Interviewer: The target is a thermonuclease family protein, with this sequence: MFLWDGSPSAATPDDPDAFSCSAPYIHDGDNIRCKEIGRGRLYGIDAPEMPGACRPGRRCTPGDPIASRDHLRSLVASGNVRCRRIETDRYERAILQCWANGIDLACAQVKAGHAVERYGNLRCS

The starting minibinder is: NEIFEMFDIVDQAEDAAKAGNYQQLDQYLQQLREKLGPLEFQGGENFDYSEPSPEADRQARRDLREANRAIMRRQRQ

The two are predicted to dock like this:
Amino acid sequence: MFLWDGSPSAATPDDPDAFSCSAPYIHDGDNIRCKEIGRGRLYGIDAPEMPGACRPGRRCTPGDPIASRDHLRSLVASGNVRCRRIETDRYERAILQCWANGIDLACAQVKAGHAVERYGNLRCS
Amino acid sequence: NEIFEMFDIVDQAEDAAKAGNYQQLDQYLQQLREKLGPLEFQGGENFDYSEPSPEADRQARRDLREANRAIMRRQRQ
């Protein structure tokens, strides 16, 4: 069961529940791996699927998946990645709000055209 | 290192599941069972991935979640 009782737009990287995301690794444009929690999904966005990962008949986010991945990689390469875990049920991947040097990663992906909003409720400046 | 390799397998397994390539997903789960050992990870062992279905989609998500957890446990050791 997914329970979400906080808005990502209200949080900052200095939130007391935020953690440093050590050794960040990016496989695609809407996921991040941190040493502290393993694989996590960026809240509120959908990026294009990696080549071969969009089966026929499935609605997949349009766009260039390599460009989307590479943009997210460039954001985390600047360092100082901090994430806040948004609550999720025990059977789903962790859902995260993350910042690199204060830049909200989900917002940056949408602004650059590398992801679309999933819920239409991101508050990006 | 071995932890990085196992997480890479999980990433590839997820791509296979998204593609509907459940035979390939099952092969990745087998690789994870071999690397982690049968006491640490049992994902996919008792499920028939030969045909796509909503049930296979749900099971794939569970198996991948459990793989992530098993790898995290190994990392802490």

Designer: Every structure and outcome here comes from computed predictions, not from measurement.

Interviewer: Is the binder predicted to bind better with the mutations D11->Q and G20->D?

Designer: No, far worse. In the parent, meaning the best design so far, D11 on helix 1 rests against the target's H27 and forms salt bridges with its R33 and R39, while loop residue G20 grazes the target's R55. The variant has no reliable placement. Removing the charge that pairs with those arginines is a plausible cause, though the loop mutation may contribute.

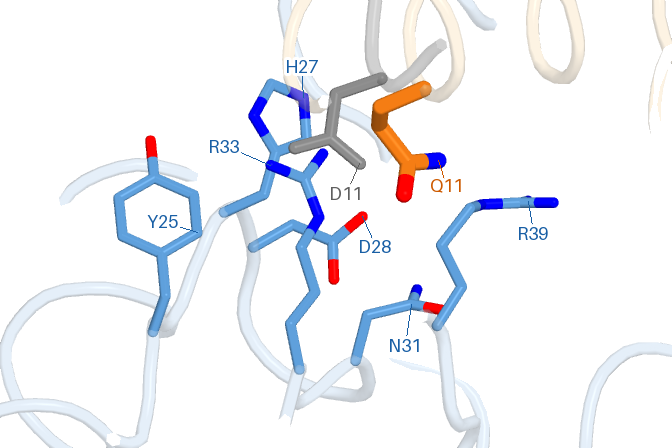
D11->Q near target H27, R33 and R39, with the old side chain gray, the new one orange and target residues blue. In every panel, a dashed line is a polar contact in that particular model; only those that persist from model to model count as bonds in the text.

Interviewer: Is a variant with V10->Y and A17->W expected to outperform the parent at binding?

Designer: No, it underperforms badly. Both positions are on helix 1, where V10 lies against the target's R39 and A17 just reaches its R55. With aromatic rings in their place, the prediction settles on no clear pose. They may be too bulky, but their effects can't be separated.

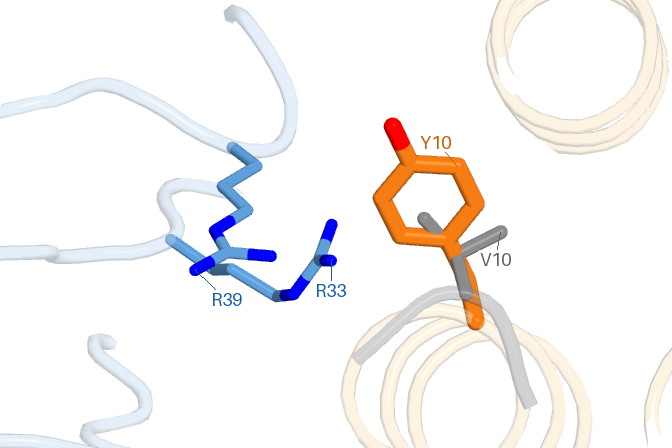
V10->Y beside target R33 and R39.

Interviewer: With V10->L and A19->D, is predicted binding going to be worse?

Designer: Yes, much worse. The parent's V10 contacts the target's R39, and its A19, late in helix 1, sits against the target's A53. The variant's contacts are too uncertain to read. A charged aspartate would seem a poor fit for a small nonpolar contact, although the leucine could share the blame.

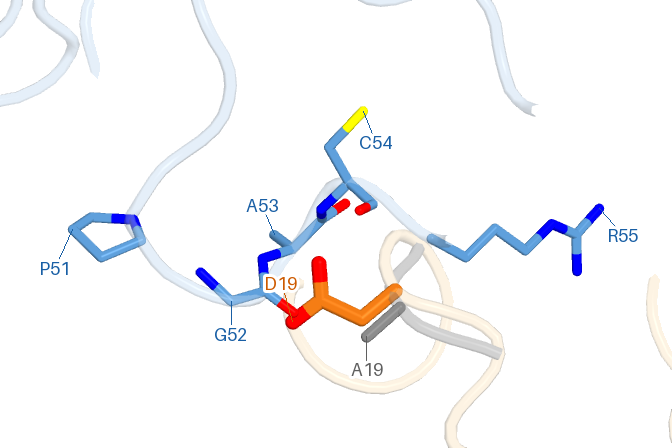
A19->D, laid onto the parent's pose, near target G52, A53 and R55.

Interviewer: Does N68->T make the modelled binding better?

Designer: No, worse. N68, on helix 3, lies against the target's G38 and R39 and hydrogen bonds to the R39 backbone, whereas threonine only brushes R39, perhaps for lack of reach. Nearby, the binder's R65 loses hydrogen bonds to the backbone of target D89 and R90, though its R69 gains a salt bridge with target E92.

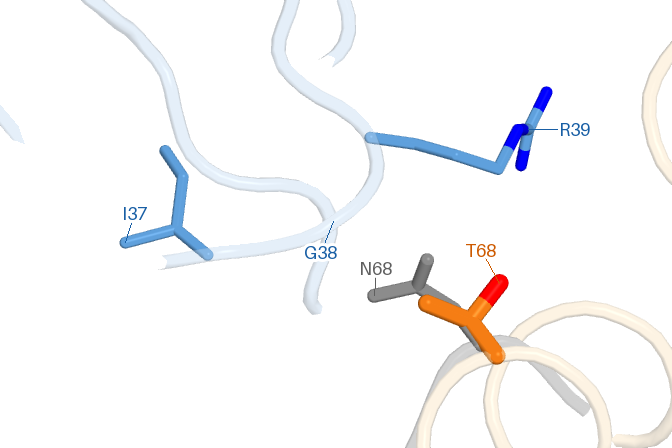
N68->T beside target I37, G38 and R39.

Interviewer: Does V10->L alone outperform the parent in predicted binding?

Designer: No, it underperforms. Valine touches the target's R39, but leucine finds no consistent partner. The binder's N68 also stops packing against R39, and its R65 loses hydrogen bonds to the backbone of target D89 and E92. A small addition on helix 1 seems to disturb helix 3 as well.

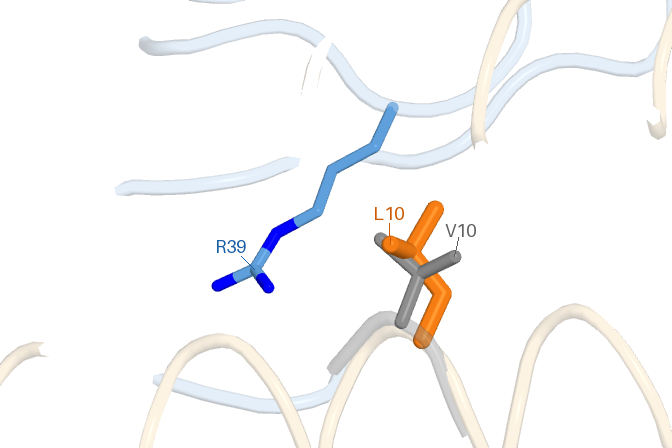
V10->L next to target R39.

Interviewer: Is the N68->Q variant expected to bind worse?

Designer: Yes, far worse, and it has no dependable pose. Glutamine keeps the amide of asparagine but carries it one carbon farther out. I infer that the fit against the target's G38 and the R39 backbone depends on side chain geometry, which would also account for the threonine result.

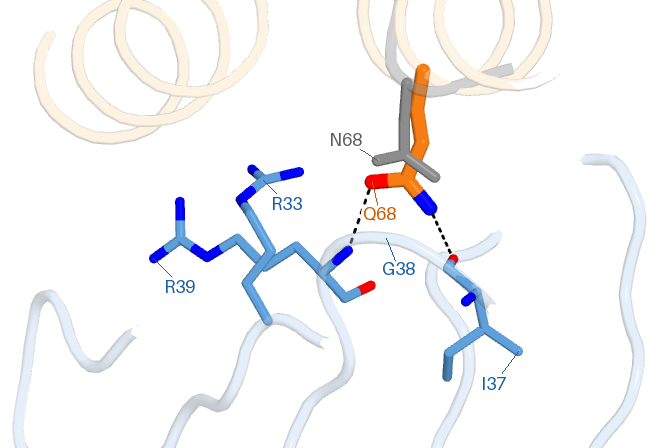
N68->Q among target R33, G38 and R39.

Interviewer: Is binding predicted to be better with V10->Q?

Designer: No, worse. A compact nonpolar group beside the target's R39 becomes a longer, polar one, and the binder's placement turns uncertain. Since leucine also falls short, this parent may prefer the small size of valine.

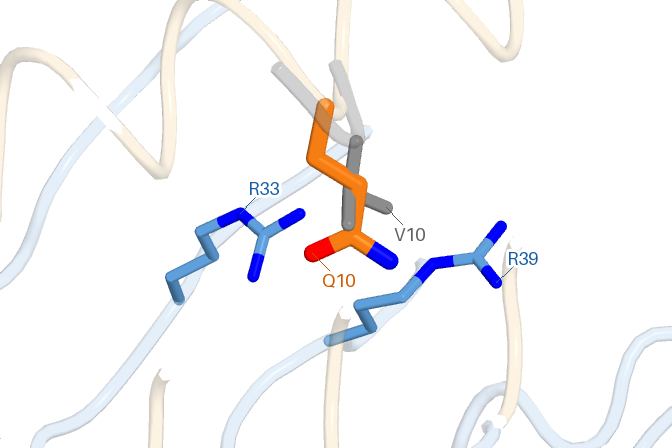
V10->Q near target R33 and R39.

Interviewer: Should we expect the F7->M variant to outperform the parent?

Designer: No, it underperforms in the prediction. F7, on helix 1, lies across the target's R33, G38 and R39. A flat ring suits arginine side chains and the exposed backbone of glycine, and flexible methionine probably covers them less well. There is no trustworthy pose to confirm that.

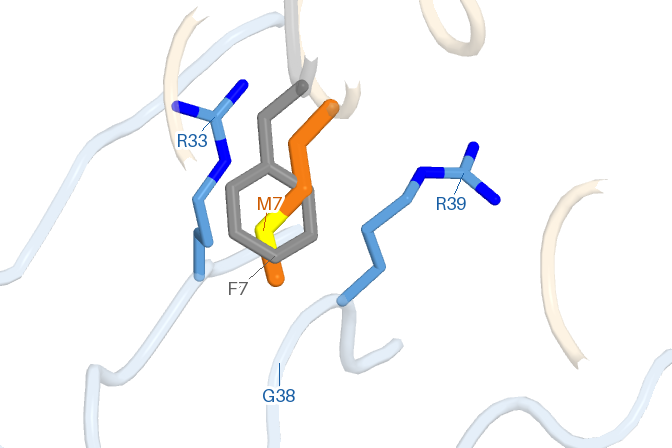
F7->M against target R33, G38 and R39.

Interviewer: Is R69->L going to make computed binding worse?

Designer: No, it comes out about equal, and the parent stays. Neither arginine nor leucine holds a lasting target contact at this helix 3 position, which may be why losing the charge matters so little.

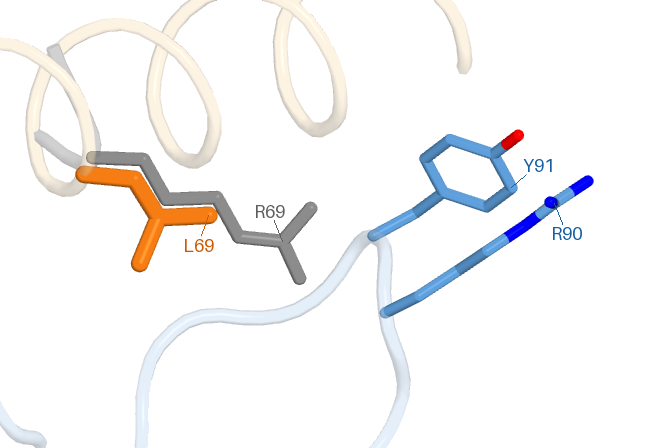
R69->L with target R90 and Y91.

Interviewer: Does the binder do better in the predictions with F7->R and E14->Q?

Designer: No, far worse. On helix 1, the parent's F7 covers the target's R33, G38 and R39, and its E14 forms salt bridges with target R39 and R93. The variant cannot be placed with confidence. Together the mutations remove a ring and make the binder more positive opposite an arginine-rich patch, so repulsion is a reasonable guess.

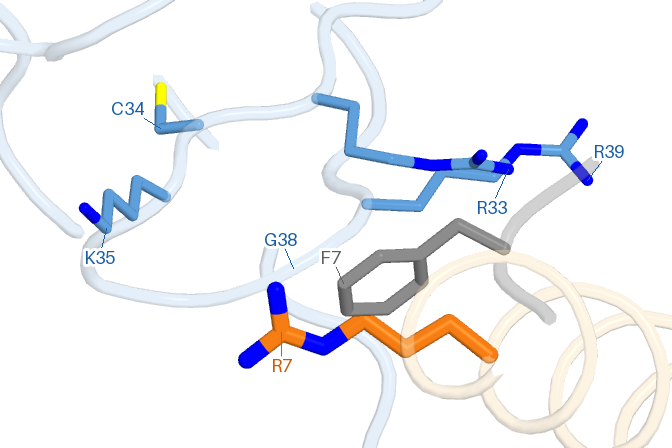
F7->R near target R33, K35, G38 and R39.

Interviewer: Is the Q75->E variant predicted to outperform the parent?

Designer: No, it underperforms by a wide margin. Q75, near the end of helix 3, hydrogen bonds to the backbone of the target's K35, and with glutamate no clear pose emerges. An acid near lysine sounds attractive, but the contact here is with backbone, and glutamate cannot donate a hydrogen bond as glutamine can. That may be part of the cost.

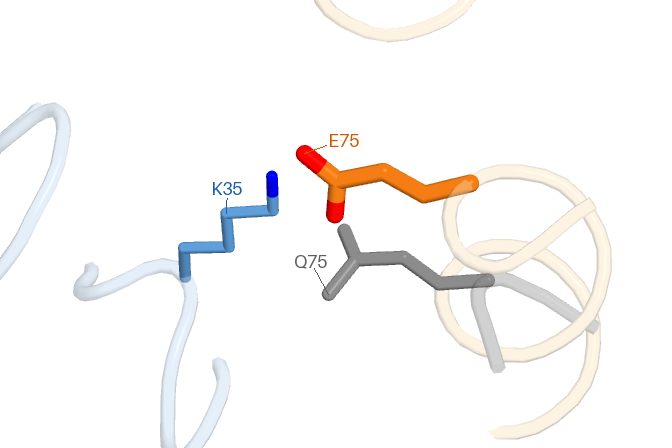
Q75->E beside target K35.

Interviewer: Will a variant with D11->N and G20->A bind worse, as modelled?

Designer: Yes, much worse, with no settled placement. Asparagine keeps roughly the shape of D11 but lacks the charge for salt bridges with the target's R33 and R39. Alanine may also restrict the binder's loop near target R55. Both variants that neutralize D11 change G20 too, so neither isolates the cause.

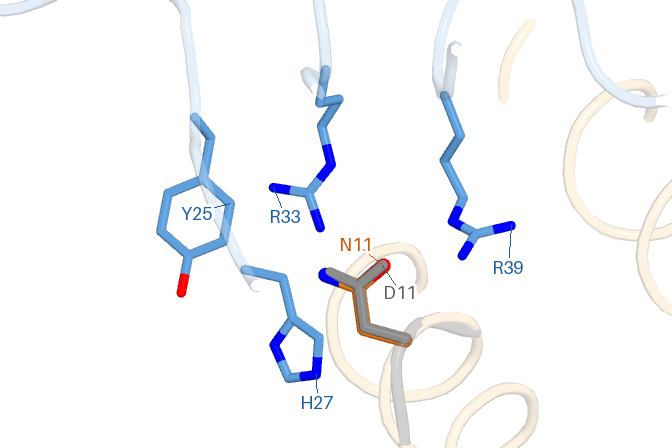
D11->N, laid onto the parent's pose, near target H27, R33 and R39.

Interviewer: Does D8->S give better predicted binding?

Designer: Yes, better, and this variant becomes the parent. On helix 1, D8 only skims the target's R33, and serine only skims its Y25, so the gain may be indirect. The binder's F7 trades target G38 for Y25, and its N68 gains a hydrogen bond to target R33. Meanwhile, its V10 and K18 stop packing against target R39 and E49, respectively.

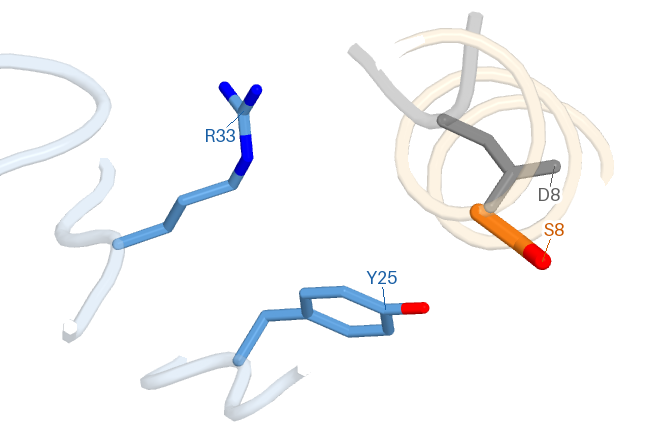
D8->S with target Y25 and R33.

Interviewer: With S8 in place, is V10->L expected to outperform the parent?

Designer: No, it underperforms severely. Valine now just grazes the target's R33, while leucine presses against R39, and the binder shifts. Its F7 leaves target Y25, its N68 loses the hydrogen bond to target R33, and its R69 loses a salt bridge with target E92. Leucine seems to undo much of the arrangement that comes with S8.

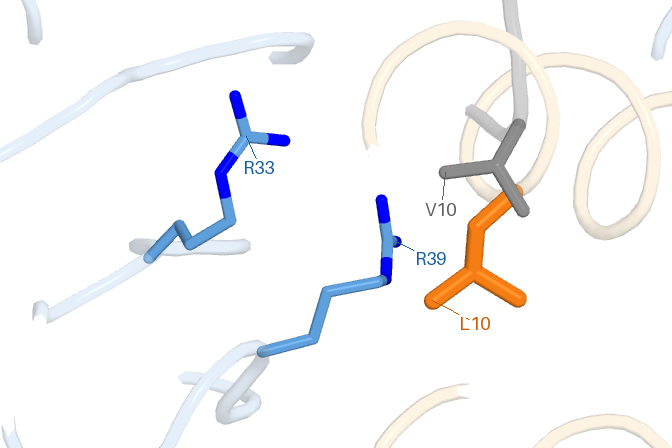
V10->L near target R33 and R39.

Interviewer: Are E14->N and N68->D together going to worsen predicted binding?

Designer: No, they improve it, and both are carried forward. Binder position 14 gives up salt bridges with the target's R39 and R93, instead lying against R39 and hydrogen bonding to it. At position 68, a hydrogen bond to target R33 becomes a salt bridge, while the binder's D11 loses its bridge to R39. Aspartate adds charge without adding length, which plausibly suits that spot, but neither mutation can take the credit alone.

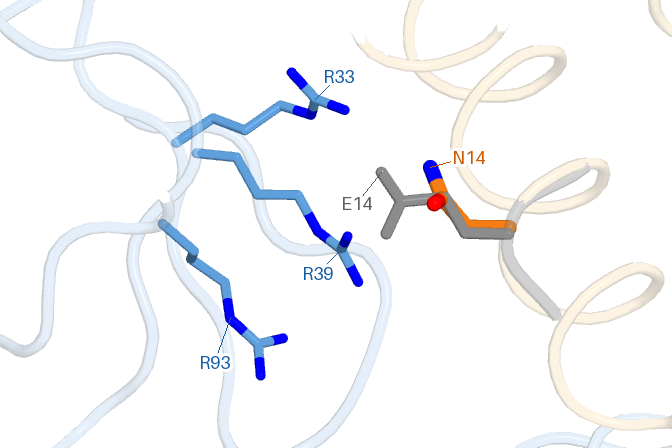
E14->N among target R33, R39 and R93.

Interviewer: Is this new parent predicted to bind better with Q75->E?

Designer: No, far worse. Glutamine rests against the target's K35, but glutamate keeps no stable contact and the pose moves. The binder's F4 comes off target Y25, and its K18 and R76 lose hydrogen bonds to target R55 and K35. An acid here now fares badly in two backgrounds, despite the nearby lysine.

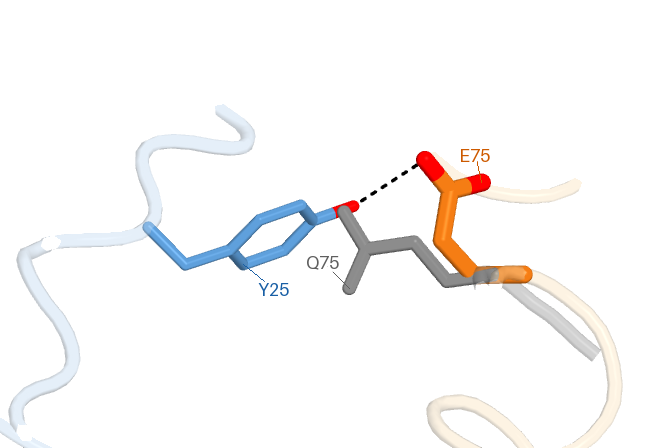
Q75->E, with the parent laid onto the new pose and target Y25 drawn.

Interviewer: Does V10->L outperform the parent in modelled binding once S8, N14 and D68 are present?

Designer: Yes, it outperforms, and becomes the parent. Leucine, like valine, makes only glancing contact with the target's R33, and the one gain is distant, where the binder's R76 settles against target K35. The contacts don't really explain the reversal, but it shows that a mutation's effect can depend on the rest of the sequence.

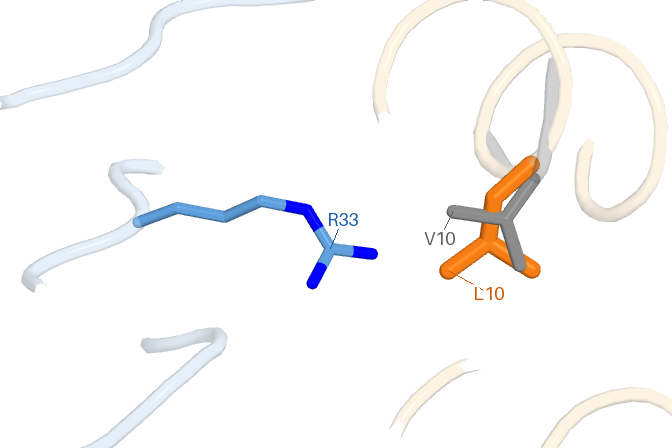
V10->L beside target R33.

Interviewer: Is a variant with A16->V and Q75->I expected to bind worse?

Designer: Yes, worse. Position 16 on helix 1 still just brushes the target's G52, and isoleucine still lies against its K35. However, the binder's R76 loses its packing and hydrogen bond with K35, its S8 loses a backbone hydrogen bond to target Y25, and its D15 comes close to the like-charged target D28. Those changes may explain the drop, and either mutation could cause them.

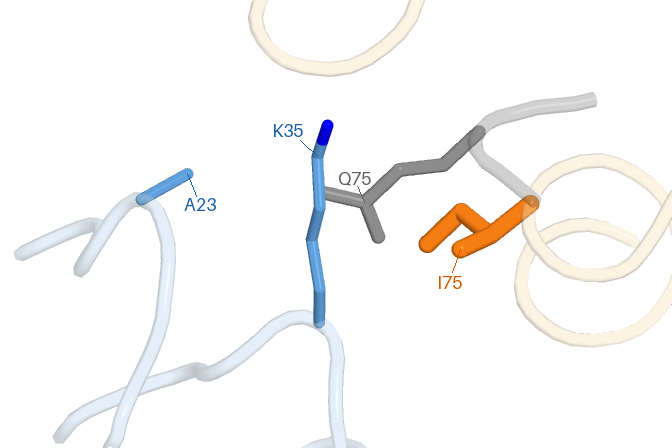
Q75->I with target A23 and K35.

Interviewer: Is computed binding better with D15->G?

Designer: No, far worse. D15, on helix 1, hydrogen bonds to the target's H27 and sits against its A53. Glycine removes the side chain and tends to loosen helices, and either effect could explain why no reliable pose remains.

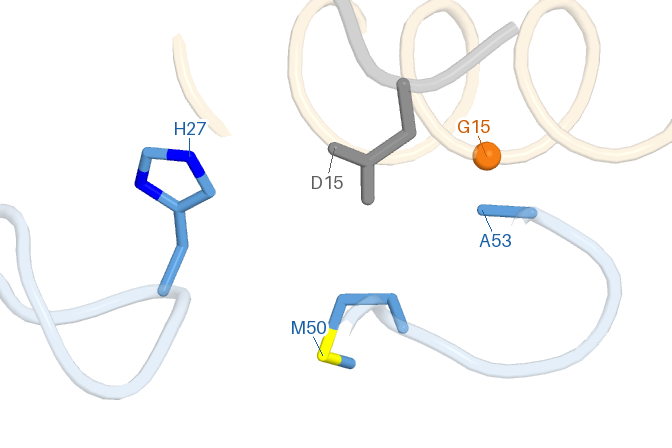
D15->G near target H27, M50 and A53.

Interviewer: Which design comes out best overall?

Designer: The one carrying D8->S, V10->L, E14->N and N68->D. It is predicted to bind far better than the start, with a confidently modelled interface. Its sequence is: NEIFEMFSILDQANDAAKAGNYQQLDQYLQQLREKLGPLEFQGGENFDYSEPSPEADRQARRDLREADRAIMRRQRQ

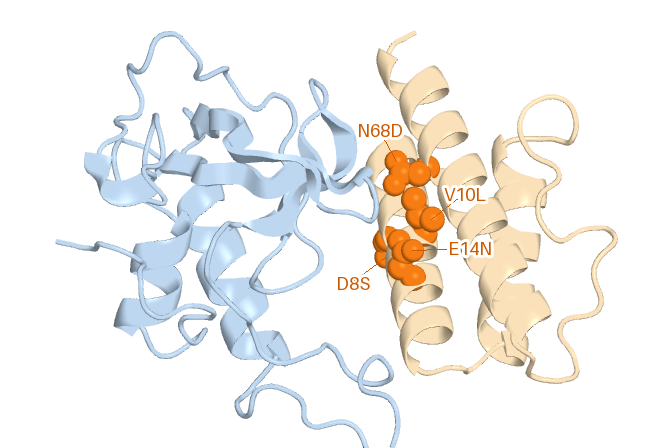
The whole final complex, with the target pale blue, the binder pale orange and the side chains that differ from the start as orange spheres.

Interviewer: What does this target want from a binder?

Designer: The predictions favor surrounding the target's R33 with short acids at binder positions 11 and 68 and an aromatic ring at 7. The binder's F4 and F7 both lie against target Y25, and serine is preferred to aspartate at 8. Farther along helix 1, D15 hydrogen bonds to target H27, K18 pairs with target E49, and a small A19 fits against target A53. On helix 3, M72 covers target G38, while Q75 and R76 hold target K35.

The predictions disfavor glutamate at binder position 75, glycine at 15, methionine at 7, and threonine or glutamine at 68. Neutralizing D11 or putting an acid at 19 also looks risky, though that evidence comes from paired mutations, as does the support for N14 and D68. Leucine at 10 is favored only once S8, N14 and D68 are all in place, so that position is best judged together with the residues around it.